The target is a *Fusobacterium* protein of the glycerol dehydratase reactivase beta/small subunit family.

Target sequence: MDEFIGIHIHINKKIASNSVIKSIFWGIEEEGIPYKTYEIEEGNSDSLGYEASKISRLGVGIGVDDNYITLYYEKLNLGEALFKYKTLSKENILRSLGKNAARLIKGEPFTIPKD

Our starting minibinder, 94 residues long: MLVEEMKELVKEMMEALEEGDNDKLIRIVVKLFRMSIEGFEDDEFSEEIEELVFVIFSYDRYSSQYYEDGDEEIDEYYKRAIDRKLKKILEMLQ

Predicted structure:
């Protein structure tokens, strides 16, 4: 049904800030991997990221709510996010999650943000 | 406490590697990785864990791309590389 191949980003529709989403996009775009956003009625960042990773043909999903952003790989269980940061983190931290989602697909080493 | 928990996780990963349980390897290494960046402020240790995450995920990606047959030499290469890193990390936790 969904023939998109790339990173799935599941976003709770009630998210208050678009700047979080843009920071994530910037990180993915720097690495050159396609992504697609899906606005979801219900779910916290963990459930959203978990479900996204299961649906993604590449097994990589990002979940976003007002409190947290998460990165999931398809073999991780709910609550076992690879990365989980507060939504109110600095932009470079939010960007790193998007960058690392792409690097997971490419098989490249992660970049750990520093304060 | 934290170090003892990390040691147990490393030992569980060694068992999972011997059993060929890649799903368990993935889940445990992610837990260890989060512990290393959230609570264990040692840059050298964290770098080793990052490298471990990388090699385990690379092995999983390699395994997932072969639906019929894998190359035994490549499979053994990954298993040896992972085993060496697990032993090194266990020593660093002593």
């Amino acid at each position: 049904m969904d023939e998109f191949i790339g990173i799935h980003i599941h976003i709770n529709k009630k998210i208050a800030s678009n700047s979080v989403i843009k920071s994530i996009f910037w990180g993915i775009e720097e690495e050159g991997i396609p992504y697609k956003t899906y606005e979801i009625e219900e779910g916290n960042s963990d459930s959203l990221g978990y479900e996204a990773s299961k649906i993604s043909r590449l097994g990589v999903g990002i979940g976003v709510d007002d409190n947290y952003i998460t990165l999931y790989y398809e073999k991780l269980n709910l609550g076992e996010a690879l990365f989980k940061y507060k939504t109110l983190s600095k932009e470079n931290i939010l960007r790193s999650l998007g960058k690392n989602a792409a690097r997971l697909i490419k098989g490249e080493p992660f970049t750990i943000p520093k304060d | 406490m934290l170090v003892e928990e990390m040691k147990e996780l490393v030992k569980e990963m060694m068992e999972a590697l011997e059993e060929g349980d890649n799903d368990k390897l993935i889940r445990i290494v992610v837990k260890l990785f989060r512990m290393s960046i959230e609570g264990f402020e040692d840059d050298e240790f964290s770098e080793e864990i990052e490298e471990l995450v990388f090699v385990i995920f690379s092995y999983d990606r390699y395994s997932s791309q072969y639906y019929e047959d894998g190359d035994e030499e490549i499979d053994e290469y990954y298993k040896r590389a992972i085993d060496r890193k697990l032993k090194k990390i266990l020593e660093m936790l002593q």

The site on the target includes strand residues Tyr73, Leu82 and Phe83, helical Leu104 and Ile105, and loops carrying Arg57, Glu74 to Asn77, and Gly107 to Ile112. It offers hydrophobic side chains, charges and backbone groups. Every complex here is a computed model, and every binding outcome is a prediction rather than a measurement.

All changes are made in the binder. The running best is initially the starting design, which has no reliable placement on the target.

## Candidate 1

Problem: In which direction does E50H/R61A shift affinity for the target?

Solution: Downward; predicted affinity drops. Both changes replace charged residues in binder helix 3. Neither design docks convincingly, so contacts cannot tell us why.

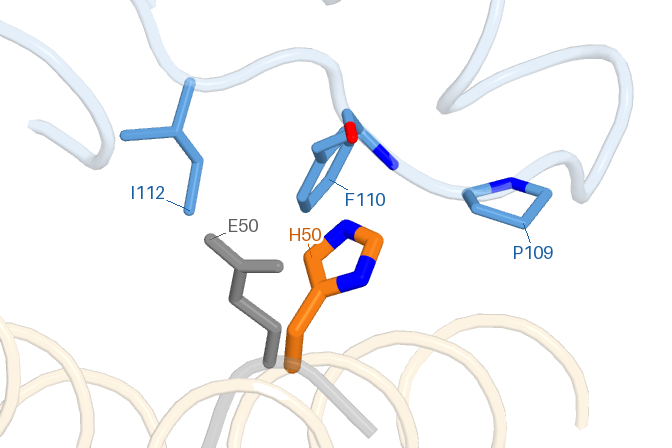
E50H near target Pro109, Phe110 and Ile112, with the old side chain gray, the new one orange and target residues blue. In every panel, a dashed line is a polar contact in that particular model; only those that persist from model to model count as bonds in the text.

## Candidate 2

Problem: Suppose I say F33L/R34Y would impair recognition of the target. True?

Solution: True, recognition is predicted to suffer. Binder helix 2 loses one aromatic ring and gains another in place of a positive charge, but we have no dependable pose to interpret.

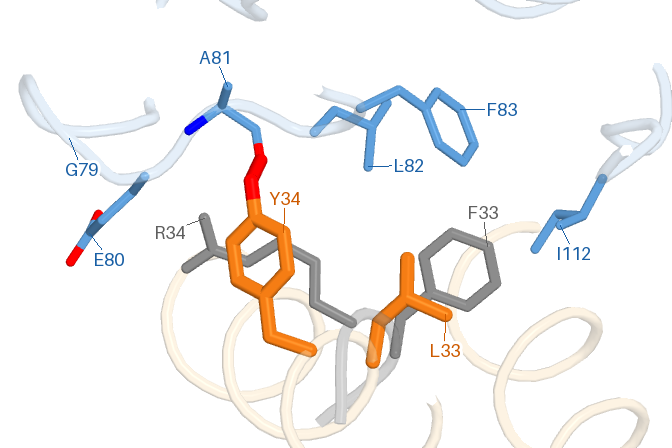
F33L/R34Y beside target Ala81, Leu82 and Phe83.

## Candidate 3

Problem: Does D23Q/F57K make this a weaker binder?

Solution: Yes, weaker in the prediction. Binder helix 2 loses an acid, and helix 3 trades a ring for lysine. The placement stays uncertain, leaving the loss unexplained.

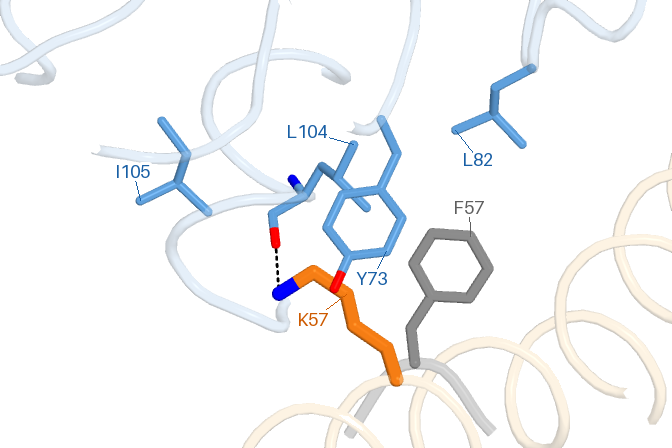
F57K near target Tyr73, Leu104 and Ile105.

## Candidate 4

Problem: Should we prioritize R27L/R34I when choosing binders to make?

Solution: No, deprioritize it; computed binding falls. Two arginines in binder helix 2 become hydrophobic, and that extra greasy surface brings no settled pose.

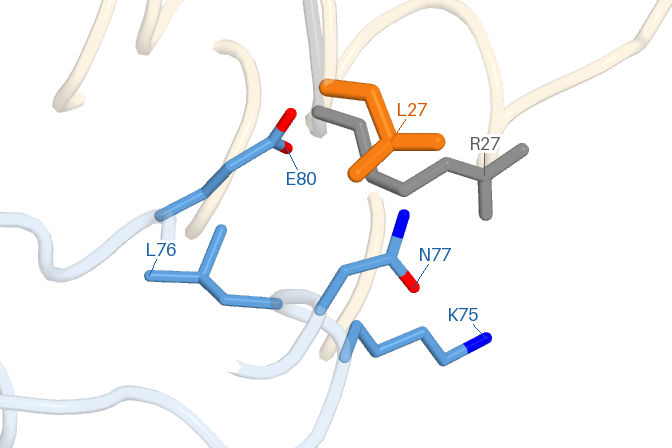
R27L beside target Lys75, Leu76, Asn77 and Glu80.

## Candidate 5

Problem: Does the I26F/F54Y variant enhance binding?

Solution: No, it reduces predicted binding. The binder gains a ring on helix 2 and a hydroxyl on helix 3, but we cannot say what either touches.

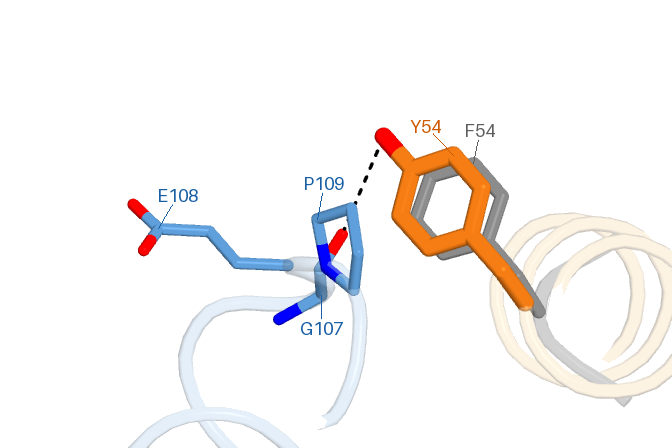
F54Y near target Gly107, Glu108 and Pro109.

## Candidate 6

Problem: Does R34Q/F57W improve binding, or is it a liability?

Solution: It's a predicted liability. Removing a charge from binder helix 2 and enlarging a ring on helix 3 leaves the docking unresolved.

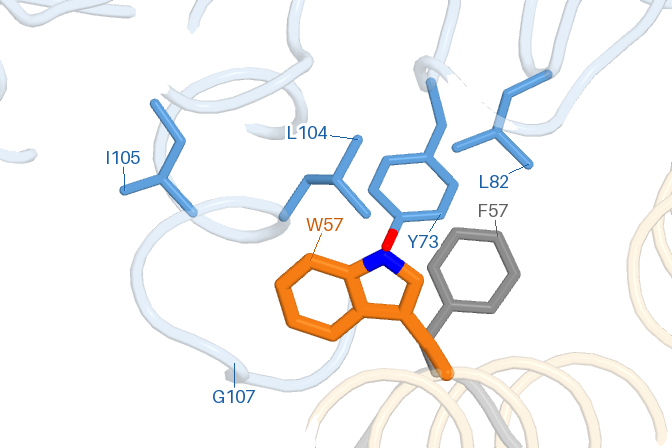
F57W near target Tyr73, Leu82 and Leu104.

## Candidate 7

Problem: Which way does V53Y move affinity?

Solution: Downward, by prediction. Tyrosine may be too bulky for this spot on binder helix 3, though without a trustworthy pose that is a guess. The starting design remains the running best.

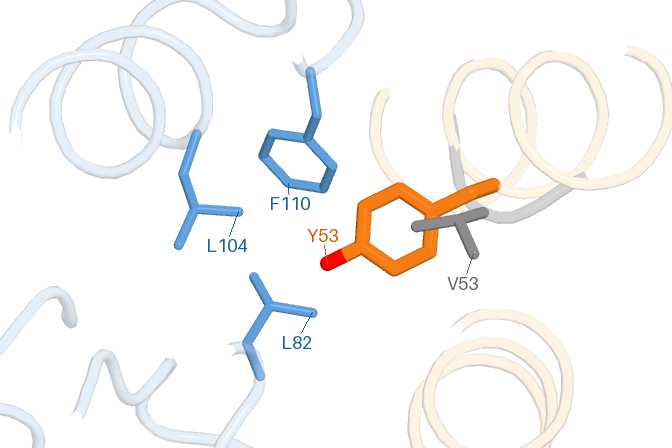
V53Y near target Leu82, Leu104 and Phe110.

## Candidate 8

Problem: E50Q/F57K would impair recognition. True?

Solution: Not true; predicted recognition improves greatly, and this becomes the running best. A well-defined pose appears. Binder Gln50 rests against target Pro109 and Phe110 and hydrogen-bonds to the Phe110 backbone. Binder Lys57 lies along target Tyr73 and Leu104 and hydrogen-bonds to the Leu104 backbone.

Lysine plausibly suits this spot because it offers both a hydrocarbon stem and a polar tip. But recall that F57K fares poorly alongside D23Q, so we can credit only the pair.

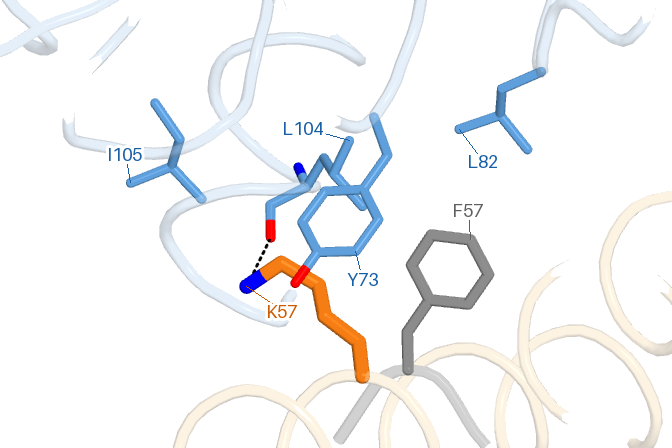
F57K with target Tyr73, Leu82, Leu104 and Ile105.

## Candidate 9

Problem: Does F33A/D60E weaken the binder?

Solution: Yes, it is predicted to be far weaker, and the defined pose disappears. In the running best, binder Phe33 nestles against target Leu82, Phe83 and Phe110. Binder Asp60, on helix 3, hydrogen-bonds to target Tyr73 and forms a salt bridge with target Lys75. Alanine probably leaves a gap, and the longer glutamate may misplace the charge; either could be responsible.

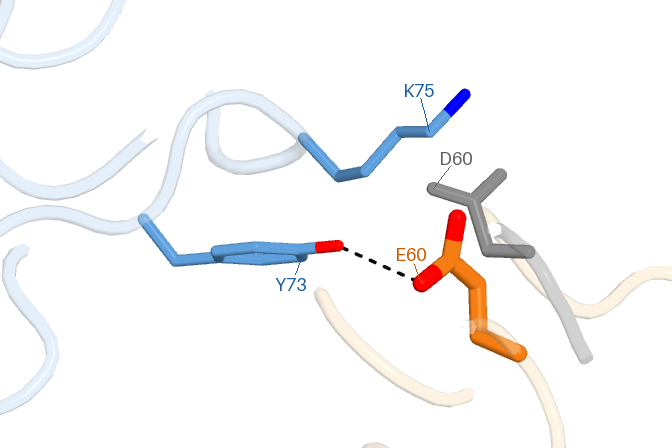
D60E beside target Tyr73 and Lys75.

## Candidate 10

Problem: Should F33R/K57F be a priority?

Solution: No; predicted binding falls sharply, and the placement becomes uncertain. Binder Arg33 would bring charge to a hydrophobic patch, while binder Phe57 cannot make lysine's hydrogen bond to the target Leu104 backbone. Both are plausible causes.

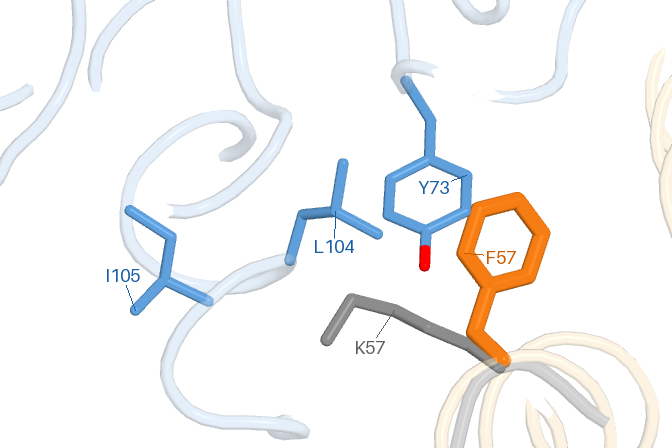
K57F laid onto the earlier design's pose, with target Tyr73, Leu104 and Ile105.

## Candidate 11

Problem: Does F33L/F54I enhance binding?

Solution: No, modelled binding is about the same, and the running best stays. Binder Leu33 retains only target Phe83, while binder Ile54 keeps the old ring's contacts with target Leu104, Gly107, Glu108 and Phe110.

Binder Arg34 moves its backbone hydrogen bond from target Leu82 to Ala81. Binder Gln50 loses its bond to target Phe110 but reaches target Ile112, and binder Val53 meets target Phe110. These gains and losses may cancel.

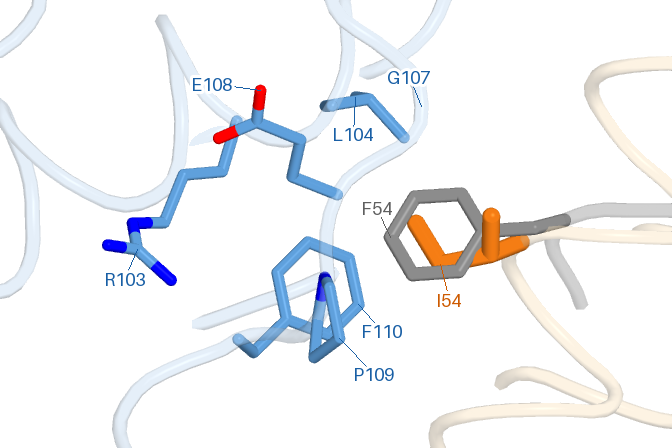
F54I near target Leu104, Gly107, Glu108 and Phe110.

## Candidate 12

Problem: Is R27K/F33V an improvement or a liability?

Solution: A large predicted liability, with no reliable pose left. In the running best, binder Arg27 hydrogen-bonds to the target Lys75 backbone and leans on target Asn77. Lysine may not reproduce that geometry, and valine at binder position 33 may fall short of a patch that leucine still partly reaches.

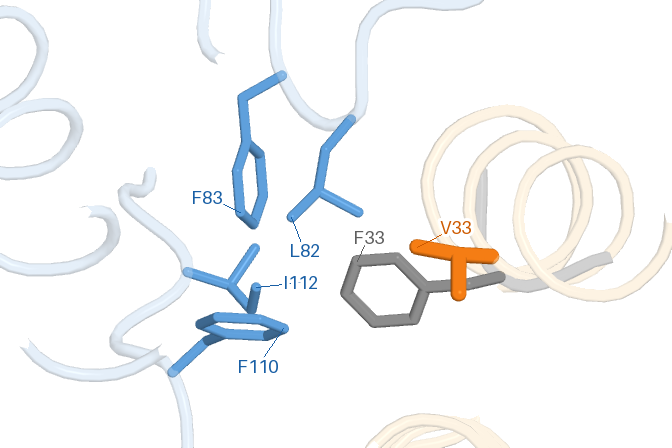
F33V laid onto the earlier design's pose, with target Leu82, Phe83 and Phe110.

## Candidate 13

Problem: In which direction does R34K/F54T shift affinity?

Solution: Downward; expected affinity drops. Binder Lys34 touches target Leu82 and hydrogen-bonds to the Ala81 backbone instead of Leu82's. Binder Thr54 keeps only target Gly107, suggesting it is too short to cover this loop. Binder Phe33 and Val53 gain some packing, while binder Arg27 stops leaning on target Asn77.

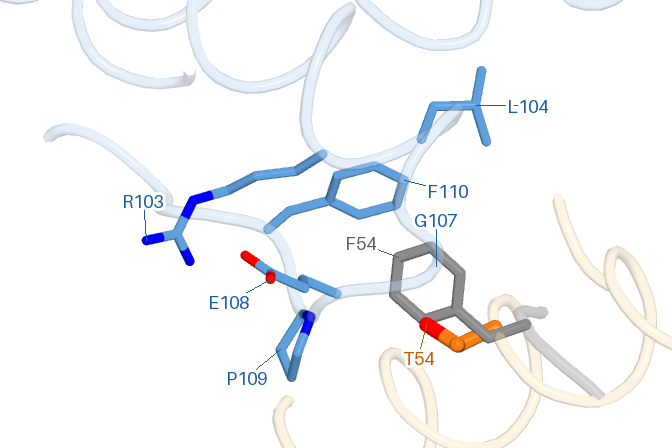
F54T near target Leu104, Gly107, Glu108 and Phe110.

## Candidate 14

Problem: I claim R34H/R61M would impair recognition. True?

Solution: True, and severely, in the prediction. Binder His34 keeps the hydrogen bond to the target Leu82 backbone and adds packing there. Binder Met61, however, only grazes target Tyr73, giving up arginine's salt bridge to target Glu74, backbone bond to target Arg57 and contact with target Leu58. That loss seems the likelier cause, although the changes are not separated.

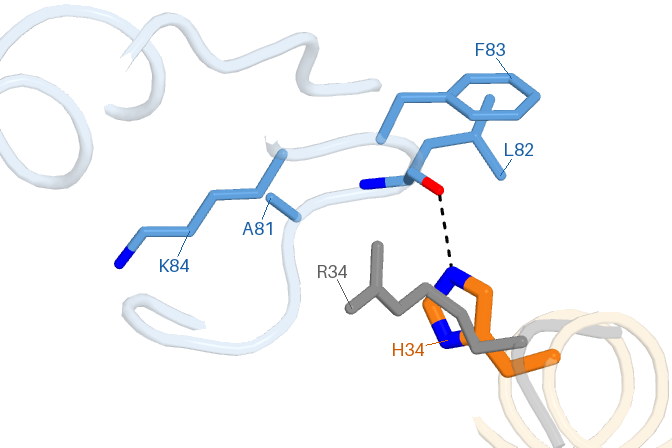
R34H beside target Ala81, Leu82, Phe83 and Lys84.

## Candidate 15

Problem: Does I26V make a weaker binder?

Solution: No, a stronger one by prediction, and it becomes the running best. Binder Val26 touches target Tyr73 and Lys75 just as isoleucine does, and binder Asp60 now also presses against that tyrosine. Trimming one carbon from helix 2 may let the neighbouring residues settle closer.

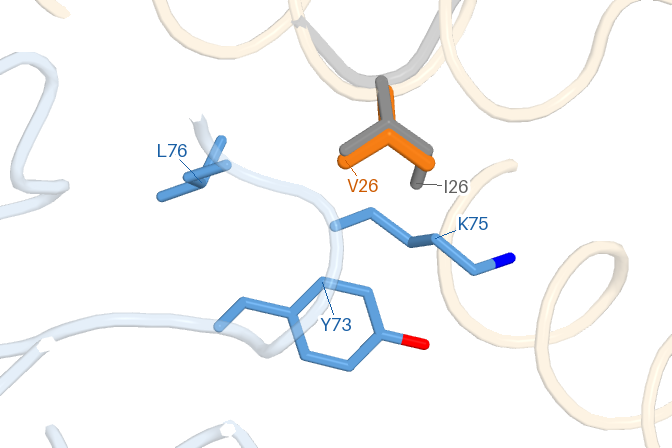
I26V beside target Tyr73, Lys75 and Leu76.

## Candidate 16

Problem: Should we prioritize D23G/E68G?

Solution: Yes; predicted binding rises, and both changes carry forward. Binder Gly23 gives up aspartate's salt bridge and hardly reaches target Lys75, while binder loop position 68 has no lasting target contact before or after. Binder Arg27 gains packing against target Leu76 but loses hydrogen bonds to target Asn77 and the Lys75 backbone. These contacts do not explain the gain.

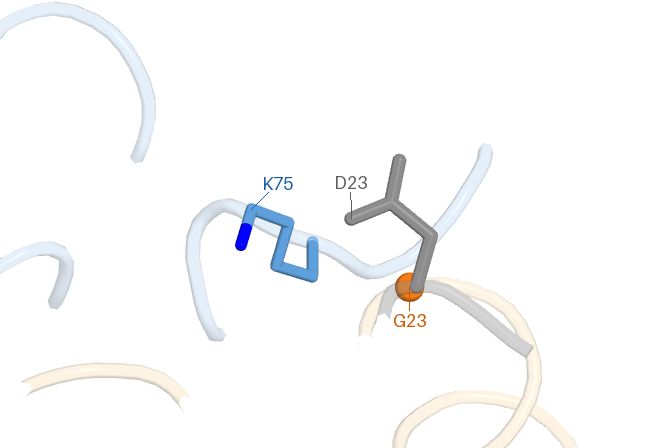
D23G beside target Lys75.

## Candidate 17

Problem: Does the E51A/F54I variant enhance binding?

Solution: No, computed binding is essentially unaltered, so neither change is kept. Binder position 51 makes no steady contact either way. Binder Ile54 holds target Gly107 and Phe110 but releases Leu104, Glu108 and Pro109, and binder Gln50 also leaves that proline. New packing by binder Val26, Phe33 and Val53 may compensate.

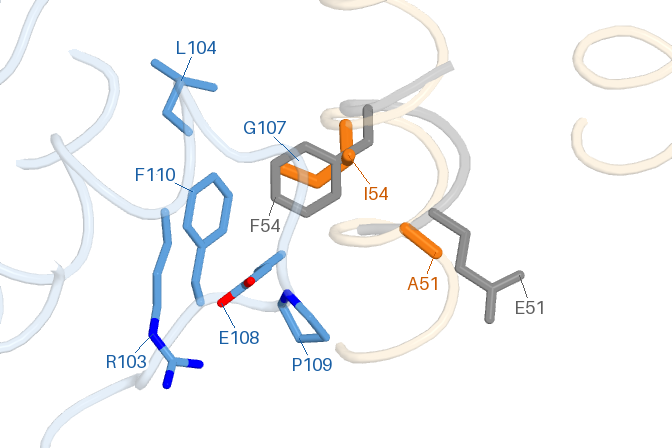
E51A/F54I near target Leu104 and Gly107 to Phe110.

## Candidate 18

Problem: Does Q50D/F54Q improve binding, or is it a liability?

Solution: It improves predicted binding and becomes the running best. Binder Asp50 preserves glutamine's contacts with target Pro109 and Phe110, including the backbone hydrogen bond. Binder Gln54 loses target Leu104 and Pro109, keeps Gly107, Glu108 and Phe110, and adds a hydrogen bond to the Glu108 backbone.

Binder Lys57 also gains a bond to the target Ile105 backbone, and binder Val53 meets target Phe110. The backbone here seems to reward polar partners, though neither change earns the credit alone.

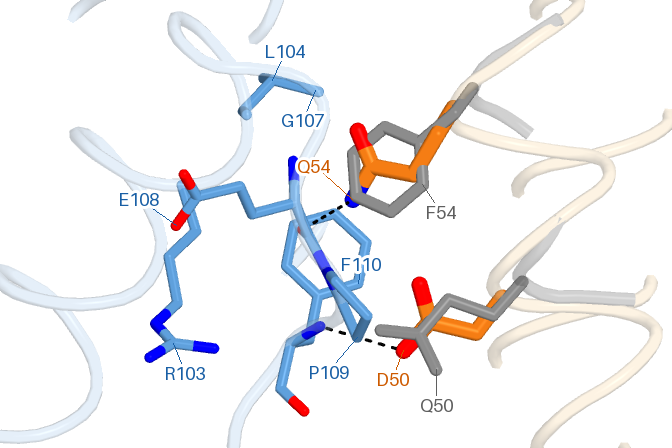
Q50D/F54Q beside target Gly107, Glu108, Pro109 and Phe110.

## The overall best

The overall best carries D23G/I26V/E50D/F54Q/F57K/E68G relative to the start. It has a well-defined modelled interface and is predicted to bind far better.

Final sequence: MLVEEMKELVKEMMEALEEGDNGKLVRIVVKLFRMSIEGFEDDEFSEEIDELVQVIKSYDRYSSQYYGDGDEEIDEYYKRAIDRKLKKILEMLQ

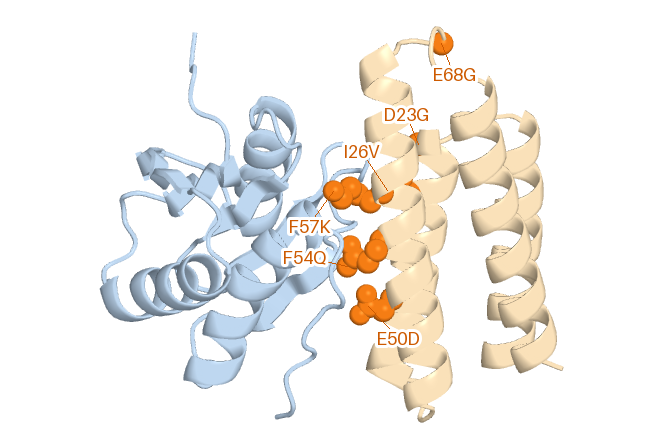
The whole final complex, with the target pale blue, the binder pale orange and side chains that differ from the start as orange spheres.

## What does this target want?

The predictions favor hydrophobic packing, largely from binder helix 2, bordered by polar side chains that reach the target's backbone. Binder Phe33 covers target Leu82, Phe83 and Phe110, with binder Val30, Ile37 and Val53 extending the patch. Valine is preferred to isoleucine at binder position 26, and binder Arg27 and Arg34 supply backbone hydrogen bonds.

On binder helix 3, the predictions favor aspartate or glutamine at 50 together with lysine at 57. Position 54 accepts phenylalanine or isoleucine, but glutamine paired with Asp50 does best. Binder Asp60 and Arg61 offer complementary charges to target Lys75 and Glu74, respectively.

The predictions disfavor designs with small or charged residues at binder position 33, threonine at 54, phenylalanine at 57, glutamate at 60 or methionine at 61. Each of those warnings comes from paired changes, so hold the individual verdicts loosely.